How does a nanobody grip a surface made mostly of aliphatic side chains, which offer no hydrogen bonds, with a few acidic residues among them? That is the problem posed by this site on a DUF2922 domain-containing protein from Petrotogaceae, where a helix meets strands and loops. All structures and binding effects here are computed, and none has been measured.

Target sequence: MKRLRMKFYDPVEKKSKTISIDGVIDGLTQDDVEPVMEGLIGVLVPASSLVDEASIVETTTEEIFNLIEN

Starting nanobody: QVQLVESGGGLVQAGGSLRLSCTASGYTLDATLLAWYRQAPGKERELVAAILPLIGTLYADSVKGRFTISRDNTKNTVSLQMDSLKPEDTAVYYCNAYVRNRETGDSRHFWGQGTQVTVSS

In silico complex, binder last:
């Protein structure tokens, strides 16, 4: 499962805010993500916020055992 | 330019369902964010649900499992299916789109006029 983290910086409040989305597709680029982040400014994060960074976090699970299969 | 028209609001009893629709004119512009917001009297406007194309969907914690946002690109329509409604869901619901003009690269937010949803107990 891949999670997209979108980080914004508000120079007025001098604080950062991160919005995360699970289950994103492979191959997201800056051109895919940056316009979406711009659209969140003033709506989900303060209007003074700036786009800072985005990253993909991938979590993997290794099944050690599964005694009762479904 | 781009205009958003909401419909589907009304009065419903608690536990009931409503489906809101938002139709955009000027759909030759690509939207990079489609959302529903709501505002109850005396409260700040809050996100209800959003579609981030190619990326995913977001829901407010208070509506997860009860509301579903969807998009029909062929009809240029964004919908919000609201099930298991509660009196706390009473608000004016607004459709929002962040639209990028591919030819110029300019983007701007567009808002509908809002539709009232009232949930009685």
């Amino acid at each position: 499962m891949k999670r997209l983290r979108m980080k914004f910086y508000d120079p007025v409040e001098k604080k950062s805010k991160t919005i995360s989305i699970d289950g994103v597709i492979d191959g997201l680029t800056q051109d895919d993500v940056e316009p979406v982040m711009e659209g969140l400014i003033g709506v989900l994060v303060p209007a003074s916020s700036l786009v800072d960074e985005a990253s993909i976090v991938e979590t993997t699970t290794e099944e050690i055992f599964n005694l009762i299969e479904n | 330019q781009v205009q958003l028209v909401e419909s589907g609001g009304g009065l419903v009893q608690a536990g009931g369902s409503l489906r809101l629709s938002c139709t955009a004119s000027g759909y030759t512009l690509d939207a990079t964010l489609l959302a529903w917001y709501r505002q109850a009297p005396g409260k700040e406007r809050e996100l209800v649900a959003a579609i981030l194309p190619l990326i995913g969907t977001l829901y407010a914690d208070s509506v997860k499992g009860r509301f579903t946002i969807s998009r029909d690109n062929t009809k240029n329509t964004v919908s919000l299916q609201m099930d298991s409604l509660k009196p706390e869901d009473t608000a004016v619901y607004y459709c929002n789109a962040y639209v990028r003009n591919r030819e110029t690269g300019d983007s701007r937010h567009f808002w509908g006029q809002g539709t009232q949803v009232t949930v009685s107990s």

Numbering is sequential along each chain and follows no antibody scheme. Every swap is made in the binder, on the best design so far, called the baseline.

With Ile55His in CDR2, predicted affinity falls. Ile55 sits among the target's Leu4, Ile21, Leu28, Val33 and Val36, while the variant cannot be placed reliably. A polar imidazole probably suits this hydrocarbon cluster poorly.

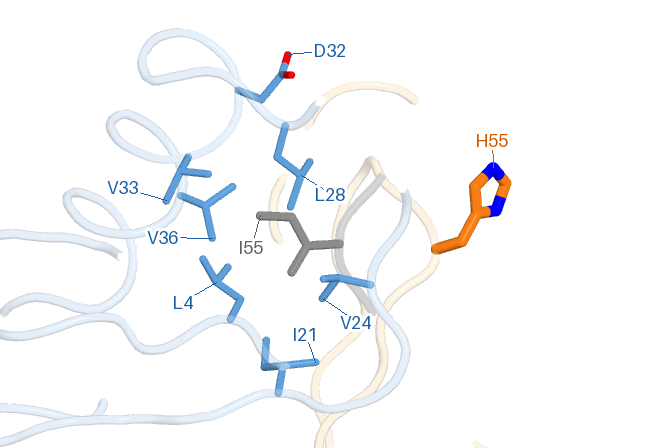
Ile55His laid onto the earlier pose, with the old side chain gray, the new one orange and target residues, including Leu4, Ile21 and Val36, blue. Throughout, dashed lines are the polar contacts of just the one model drawn; some don't hold up in repeat predictions, and the text doesn't count them.

Thr32Val in CDR1 and Tyr98Ala in CDR3 together leave predicted affinity about level. Position 32 moves from the target's Pro35 and Val36 to Gly39, and position 98 from Glu38 and Gly39 to Val43. The binder seems to shift, perhaps making up for the lost ring. Neither swap is kept.

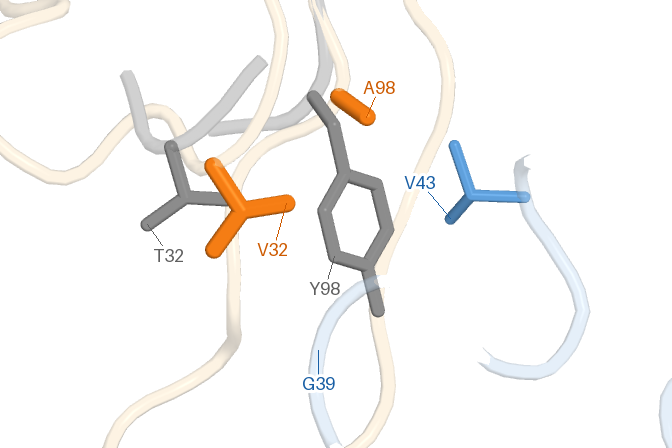
Thr32Val and Tyr98Ala near target Gly39 and Val43, with the old binder laid onto the new pose.

Thr32Pro makes no appreciable difference to predicted affinity. Proline rests on the target's Pro35 and Val36 as threonine does, so one compact side chain appears to serve as well as the other. The baseline stands.

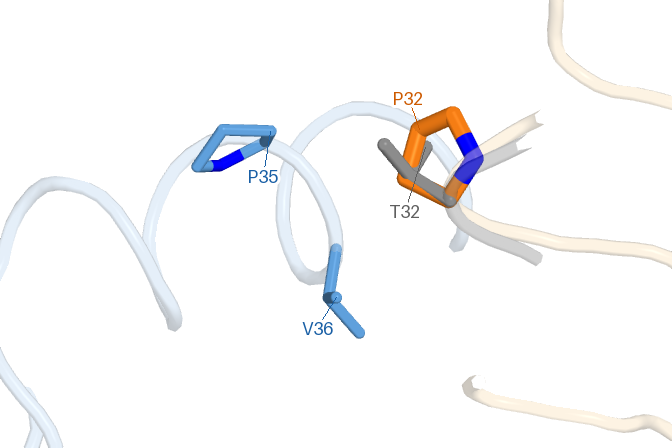
Thr32Pro beside target Pro35 and Val36.

Pairing Tyr98Leu with His109Asn in CDR3 makes predicted affinity fall. In the baseline, Tyr98 covers the target's Glu38 and Gly39, while His109 touches Gly39 and Val43 and hydrogen-bonds to the Gly39 backbone. The variant has no dependable pose. Flat rings may suit the helix surface that glycine leaves open, but the two effects cannot be separated.

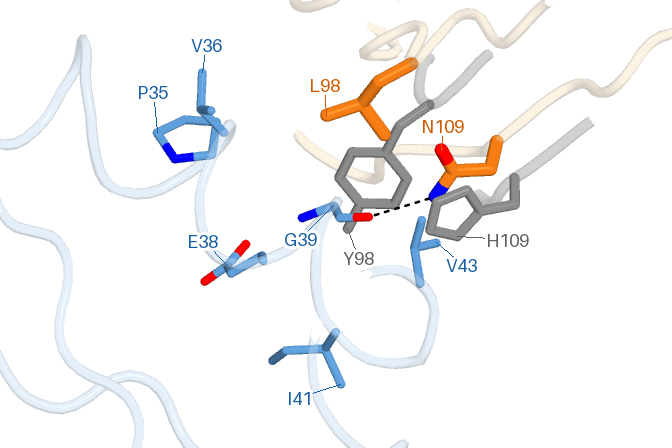
Tyr98Leu and His109Asn around target Glu38, Gly39 and Val43.

When Tyr98Arg is tried alone, predicted affinity falls. Tyrosine's contact with the target's Glu38 might suggest room for a salt bridge, yet no convincing complex emerges. A long, charged chain may lie less comfortably over the helix than the ring does.

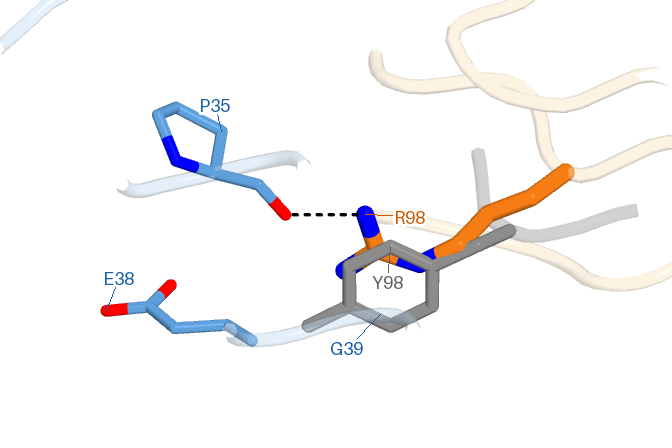
Tyr98Arg with target Pro35, Glu38 and Gly39.

Thr32Pro returns alongside Arg100Glu in CDR3, and predicted affinity holds steady. Pro32 keeps the contacts with the target's Pro35 and Val36, and Glu100 leans on Pro35, which arginine only grazes. Charge at position 100 seems to matter little, and the pair is set aside.

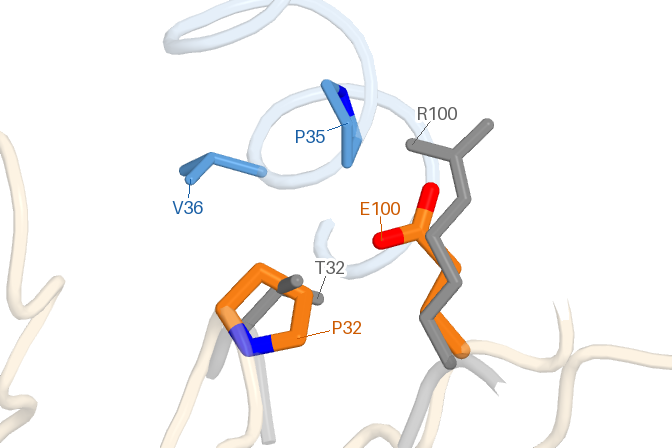
Thr32Pro and Arg100Glu next to target Pro35 and Val36.

Leu58Ser in CDR2 brings a fall in predicted affinity. Leucine meets Ile21 on a target strand, whereas the serine variant finds no settled position. A short hydroxyl side chain probably cannot supply the same nonpolar cover.

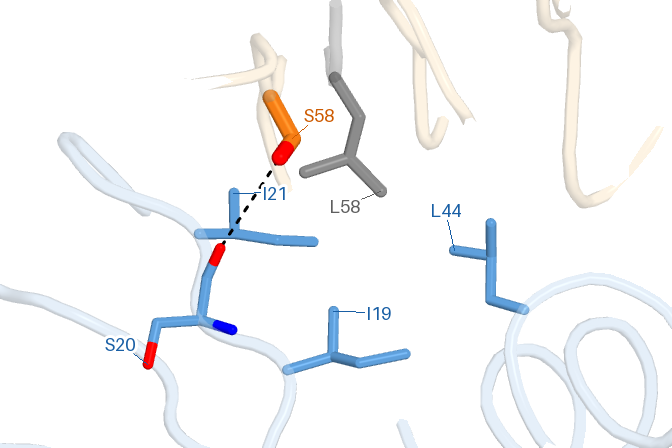
Leu58Ser with target Ile19, Ser20, Ile21 and Leu44.

For the CDR2 pair Leu54Phe and Gly56Val, predicted affinity falls. Leu54 only brushes the target's Ile25, Leu28 and Asp32, and Gly56 scarcely reaches its Ile21. The variant's placement is uncertain. Added bulk may crowd the loop, or the backbone may need glycine's freedom.

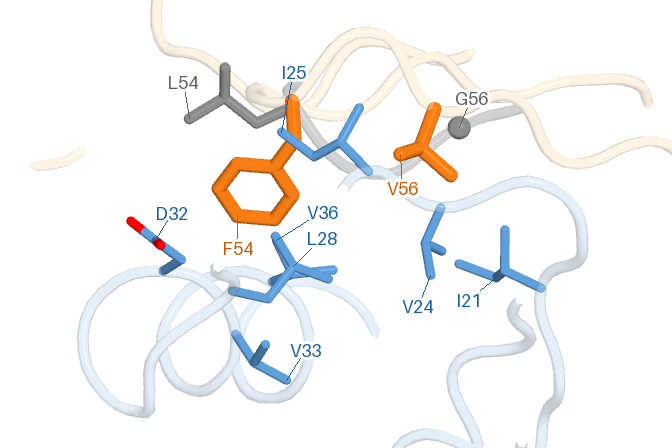
Leu54Phe and Gly56Val near target Ile21, Ile25, Leu28 and Asp32.

Leu52Gly removes a CDR2 side chain, and predicted affinity falls. Leu52 bridges the target's strand at Ile21 and its helix at Val36, and without it no reliable pose is found. Glycine likely leaves a gap and loosens the loop.

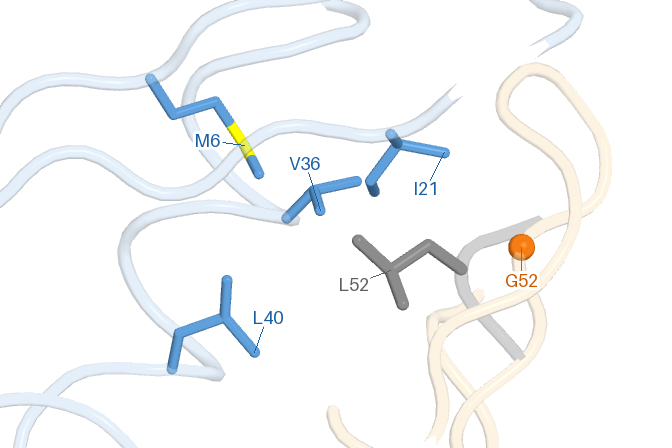
Leu52Gly among target Met6, Ile21, Val36 and Leu40.

With Pro53Arg, also in CDR2, predicted affinity rises sharply. Proline has no lasting contact with the target and arginine merely skims its Val36, so direct contact explains little. Nearby, however, the binder's Leu54 now settles against target Asp32, and its Leu58 reaches target Ile19. Releasing proline's backbone constraint may let the loop fit more closely. This variant becomes the baseline.

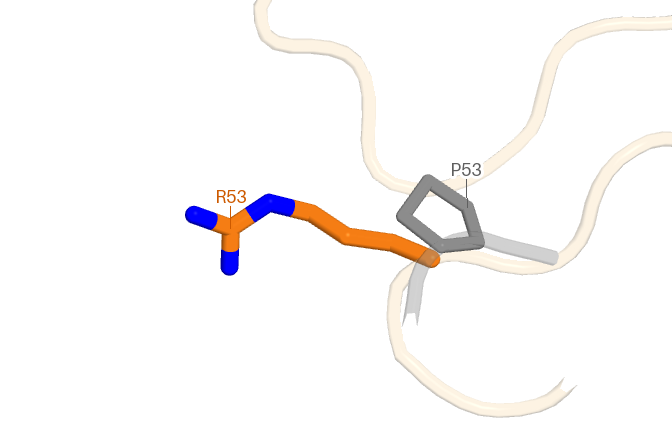
Pro53Arg, with no target residue close enough to be drawn.

Combining Leu52Ile with His109Phe produces a steep fall in predicted affinity. The old side chains touch the target's Ile21 and Val36, and Gly39 and Val43, respectively; the new ones cannot be located with confidence. Isoleucine branches nearer the backbone, and phenylalanine cannot make histidine's hydrogen bond to Gly39. Either could be responsible.

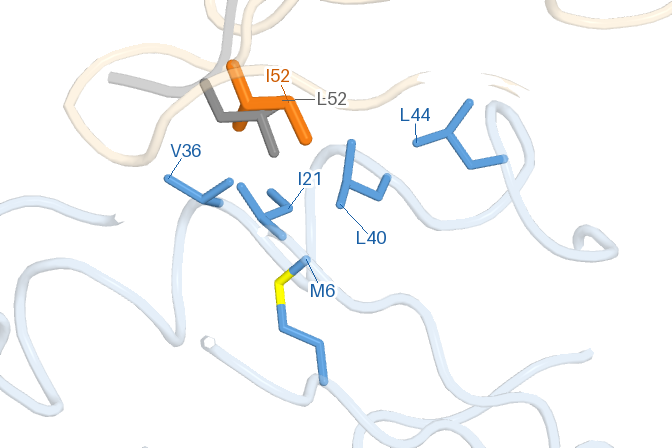
Leu52Ile with target Met6, Ile21, Val36, Leu40 and Leu44.

After Leu34Met in CDR1, predicted affinity is essentially unchanged. Neither side chain engages the target consistently, which probably explains the indifference. Leucine stays.

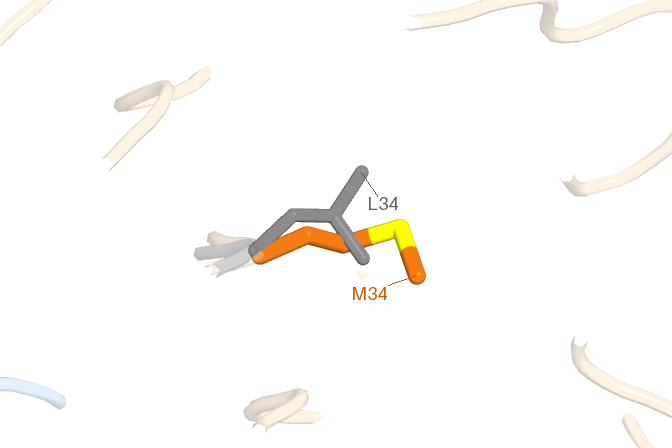
Leu34Met, with no target residue near enough to show.

Leu33Glu in CDR1 comes with Asn101Asp in CDR3, and predicted affinity falls. Glu33 touches the target's Gly39 and Leu40, as leucine does in the current baseline, while position 101 makes no regular contact either way. A carboxylate pressed onto a nonpolar surface is the likelier cost, though the variant does not isolate it.

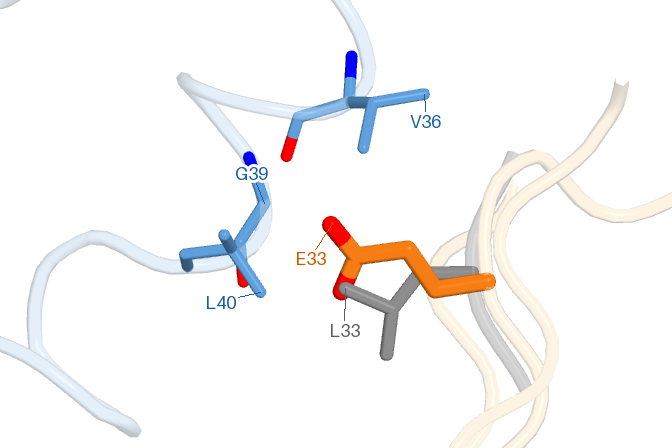
Leu33Glu against target Val36, Gly39 and Leu40.

Thr32Trp gives a rise in predicted affinity. The target partners remain Pro35 and Val36, but the broad indole plausibly covers more of them, and aromatic rings often stack well on proline. Trp32 joins Arg53 in the baseline.

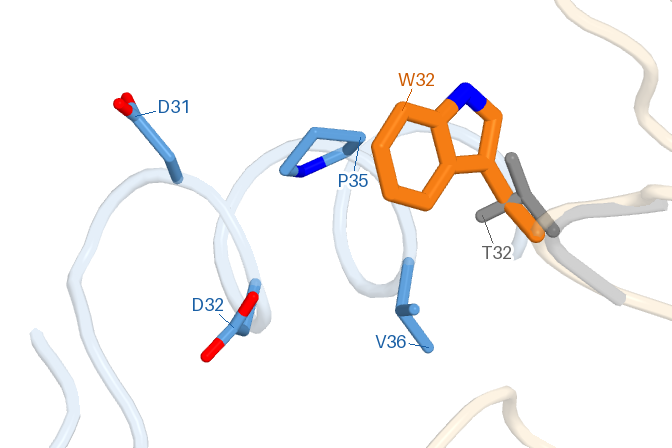
Thr32Trp beside target Asp31, Asp32, Pro35 and Val36.

With Trp32Val, predicted affinity falls. Valine still reaches the target's Pro35 and Val36, which suggests that being nonpolar is not enough and that tryptophan's advantage lies in its size or its flat face.

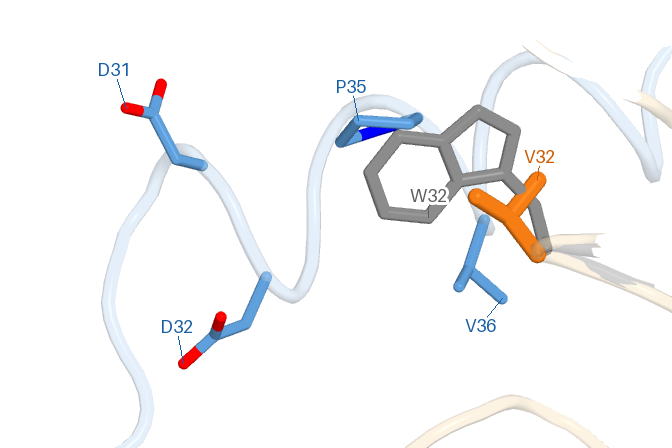
Trp32Val beside target Asp31, Asp32, Pro35 and Val36.

Thr28Ser in CDR1 leaves predicted affinity about where it is. Neither residue holds a contact with the target, so the lost methyl group seems unimportant. The swap is not carried forward.

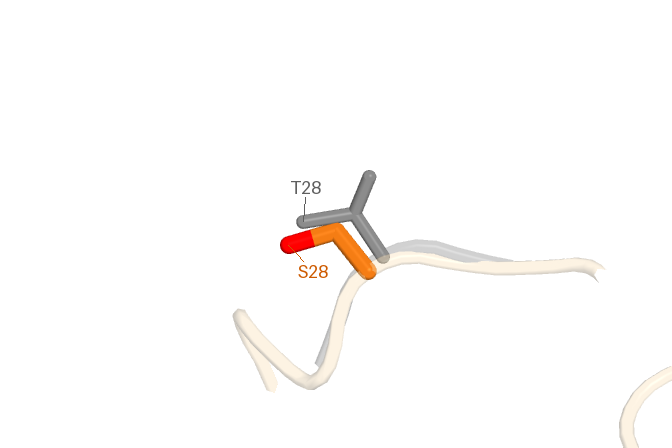
Thr28Ser, with no target residue within drawing range.

When Leu54Ile and Tyr98Thr are made together, predicted affinity falls a long way. Leu54 lies against the target's Asp32 and Tyr98 against its Glu38 and Gly39, but the variant yields no trustworthy pose. Two beta-branched replacements may disturb the fit at both ends of the helix. Since alanine is tolerated at 98 in an earlier pair, ring loss alone is an incomplete explanation.

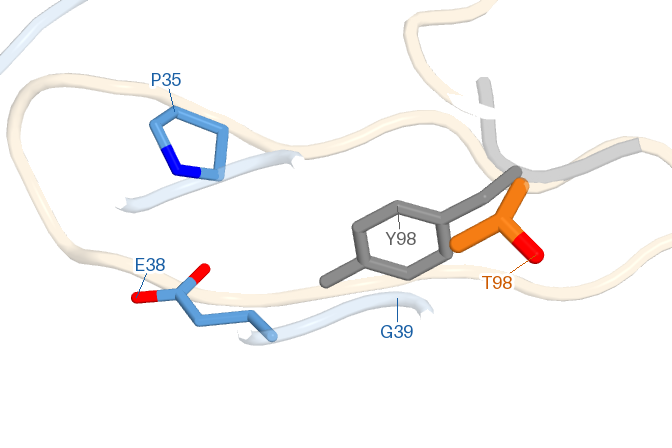
Tyr98Thr laid onto the earlier pose, with target Pro35, Glu38 and Gly39.

Leu54Asn plus Ile55Trp leads to a fall in predicted affinity. Asn54 loses hold of the target's Asp32. Trp55 keeps target Leu4, Leu28, Val33 and Val36, trades Ile21 for Ile25 and hydrogen-bonds to the Asp32 backbone, while the binder's Leu33 gains target Val36. These additions apparently fail to repay the lost packing or the cost of fitting a large ring, though each swap's share is unknown.

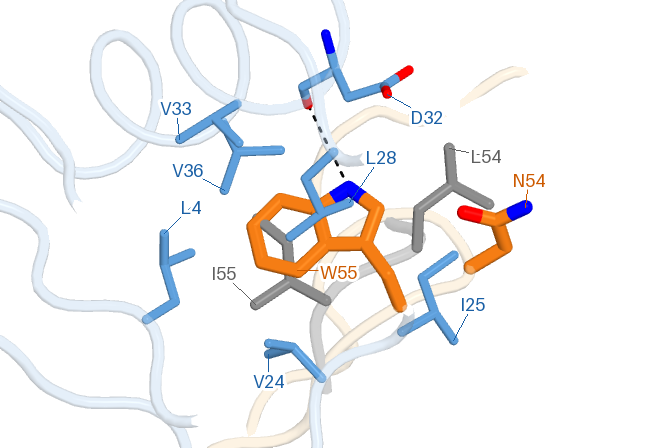
Leu54Asn and Ile55Trp among target Leu4, Ile25, Leu28, Asp32 and Val36.

With Leu29Gly and Leu33Ile in CDR1, predicted affinity rises. Ile33 retains the target's Gly39 and Leu40 and adds Val36, while position 29 has no stable contact before or after. Isoleucine's shape may fit the helix better, although glycine could also help by relaxing the loop. Both swaps are kept.

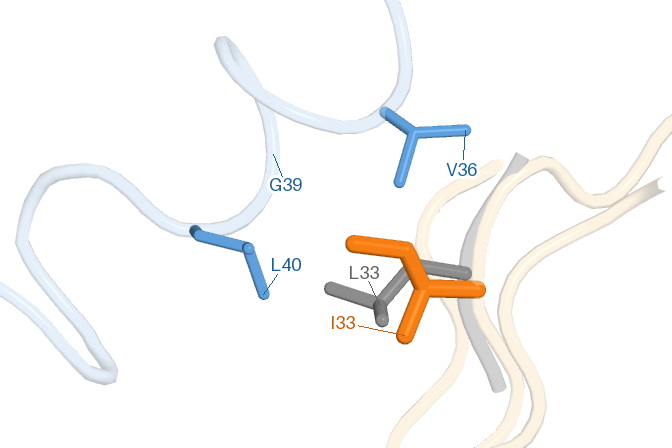
Leu33Ile against target Val36, Gly39 and Leu40.

The best design overall carries Leu29Gly, Thr32Trp, Leu33Ile and Pro53Arg. Its predicted affinity is far above that of the start, and its interface is modelled with confidence.

Final nanobody: QVQLVESGGGLVQAGGSLRLSCTASGYTGDAWILAWYRQAPGKERELVAAILRLIGTLYADSVKGRFTISRDNTKNTVSLQMDSLKPEDTAVYYCNAYVRNRETGDSRHFWGQGTQVTVSS

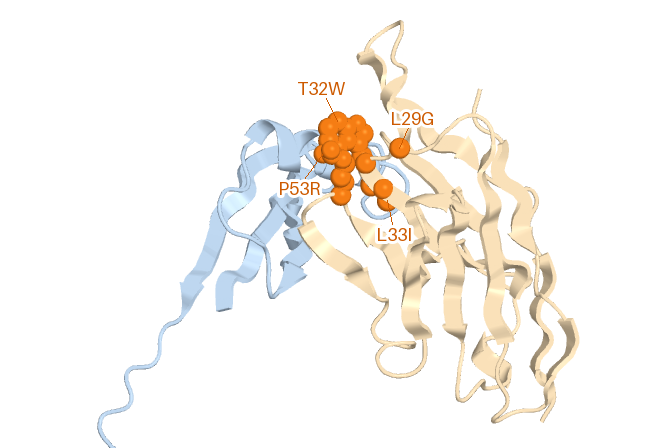
The whole final complex, with the target pale blue, the binder pale orange and side chains that differ from the start as orange spheres.

The predictions favor a binder that covers this site with closely fitted nonpolar side chains. In CDR2, aliphatic Leu52 and Ile55 span the target's strands and helix, Leu58 covers its Ile19 and Ile21, and Leu54 rests on its Asp32. Arginine is strongly preferred to proline at binder position 53, perhaps through loop shape. In CDR1, position 32 does best with a broad aromatic over target Pro35 and Val36, and position 33 with a branched aliphatic beside Gly39 and Leu40. In CDR3, the favored designs keep Tyr98 and the hydrogen-bonding His109 over target Gly39. The framework's Tyr37, Leu47 and Trp111 cover the target's Val43 and Leu44, though no variant tests them.

The predictions argue against histidine at binder position 55, small side chains at 52 or 58, and arginine at 98. Less certainly, because the swaps come in pairs, they also disfavor a negative charge at 33 and replacing Leu54 or His109.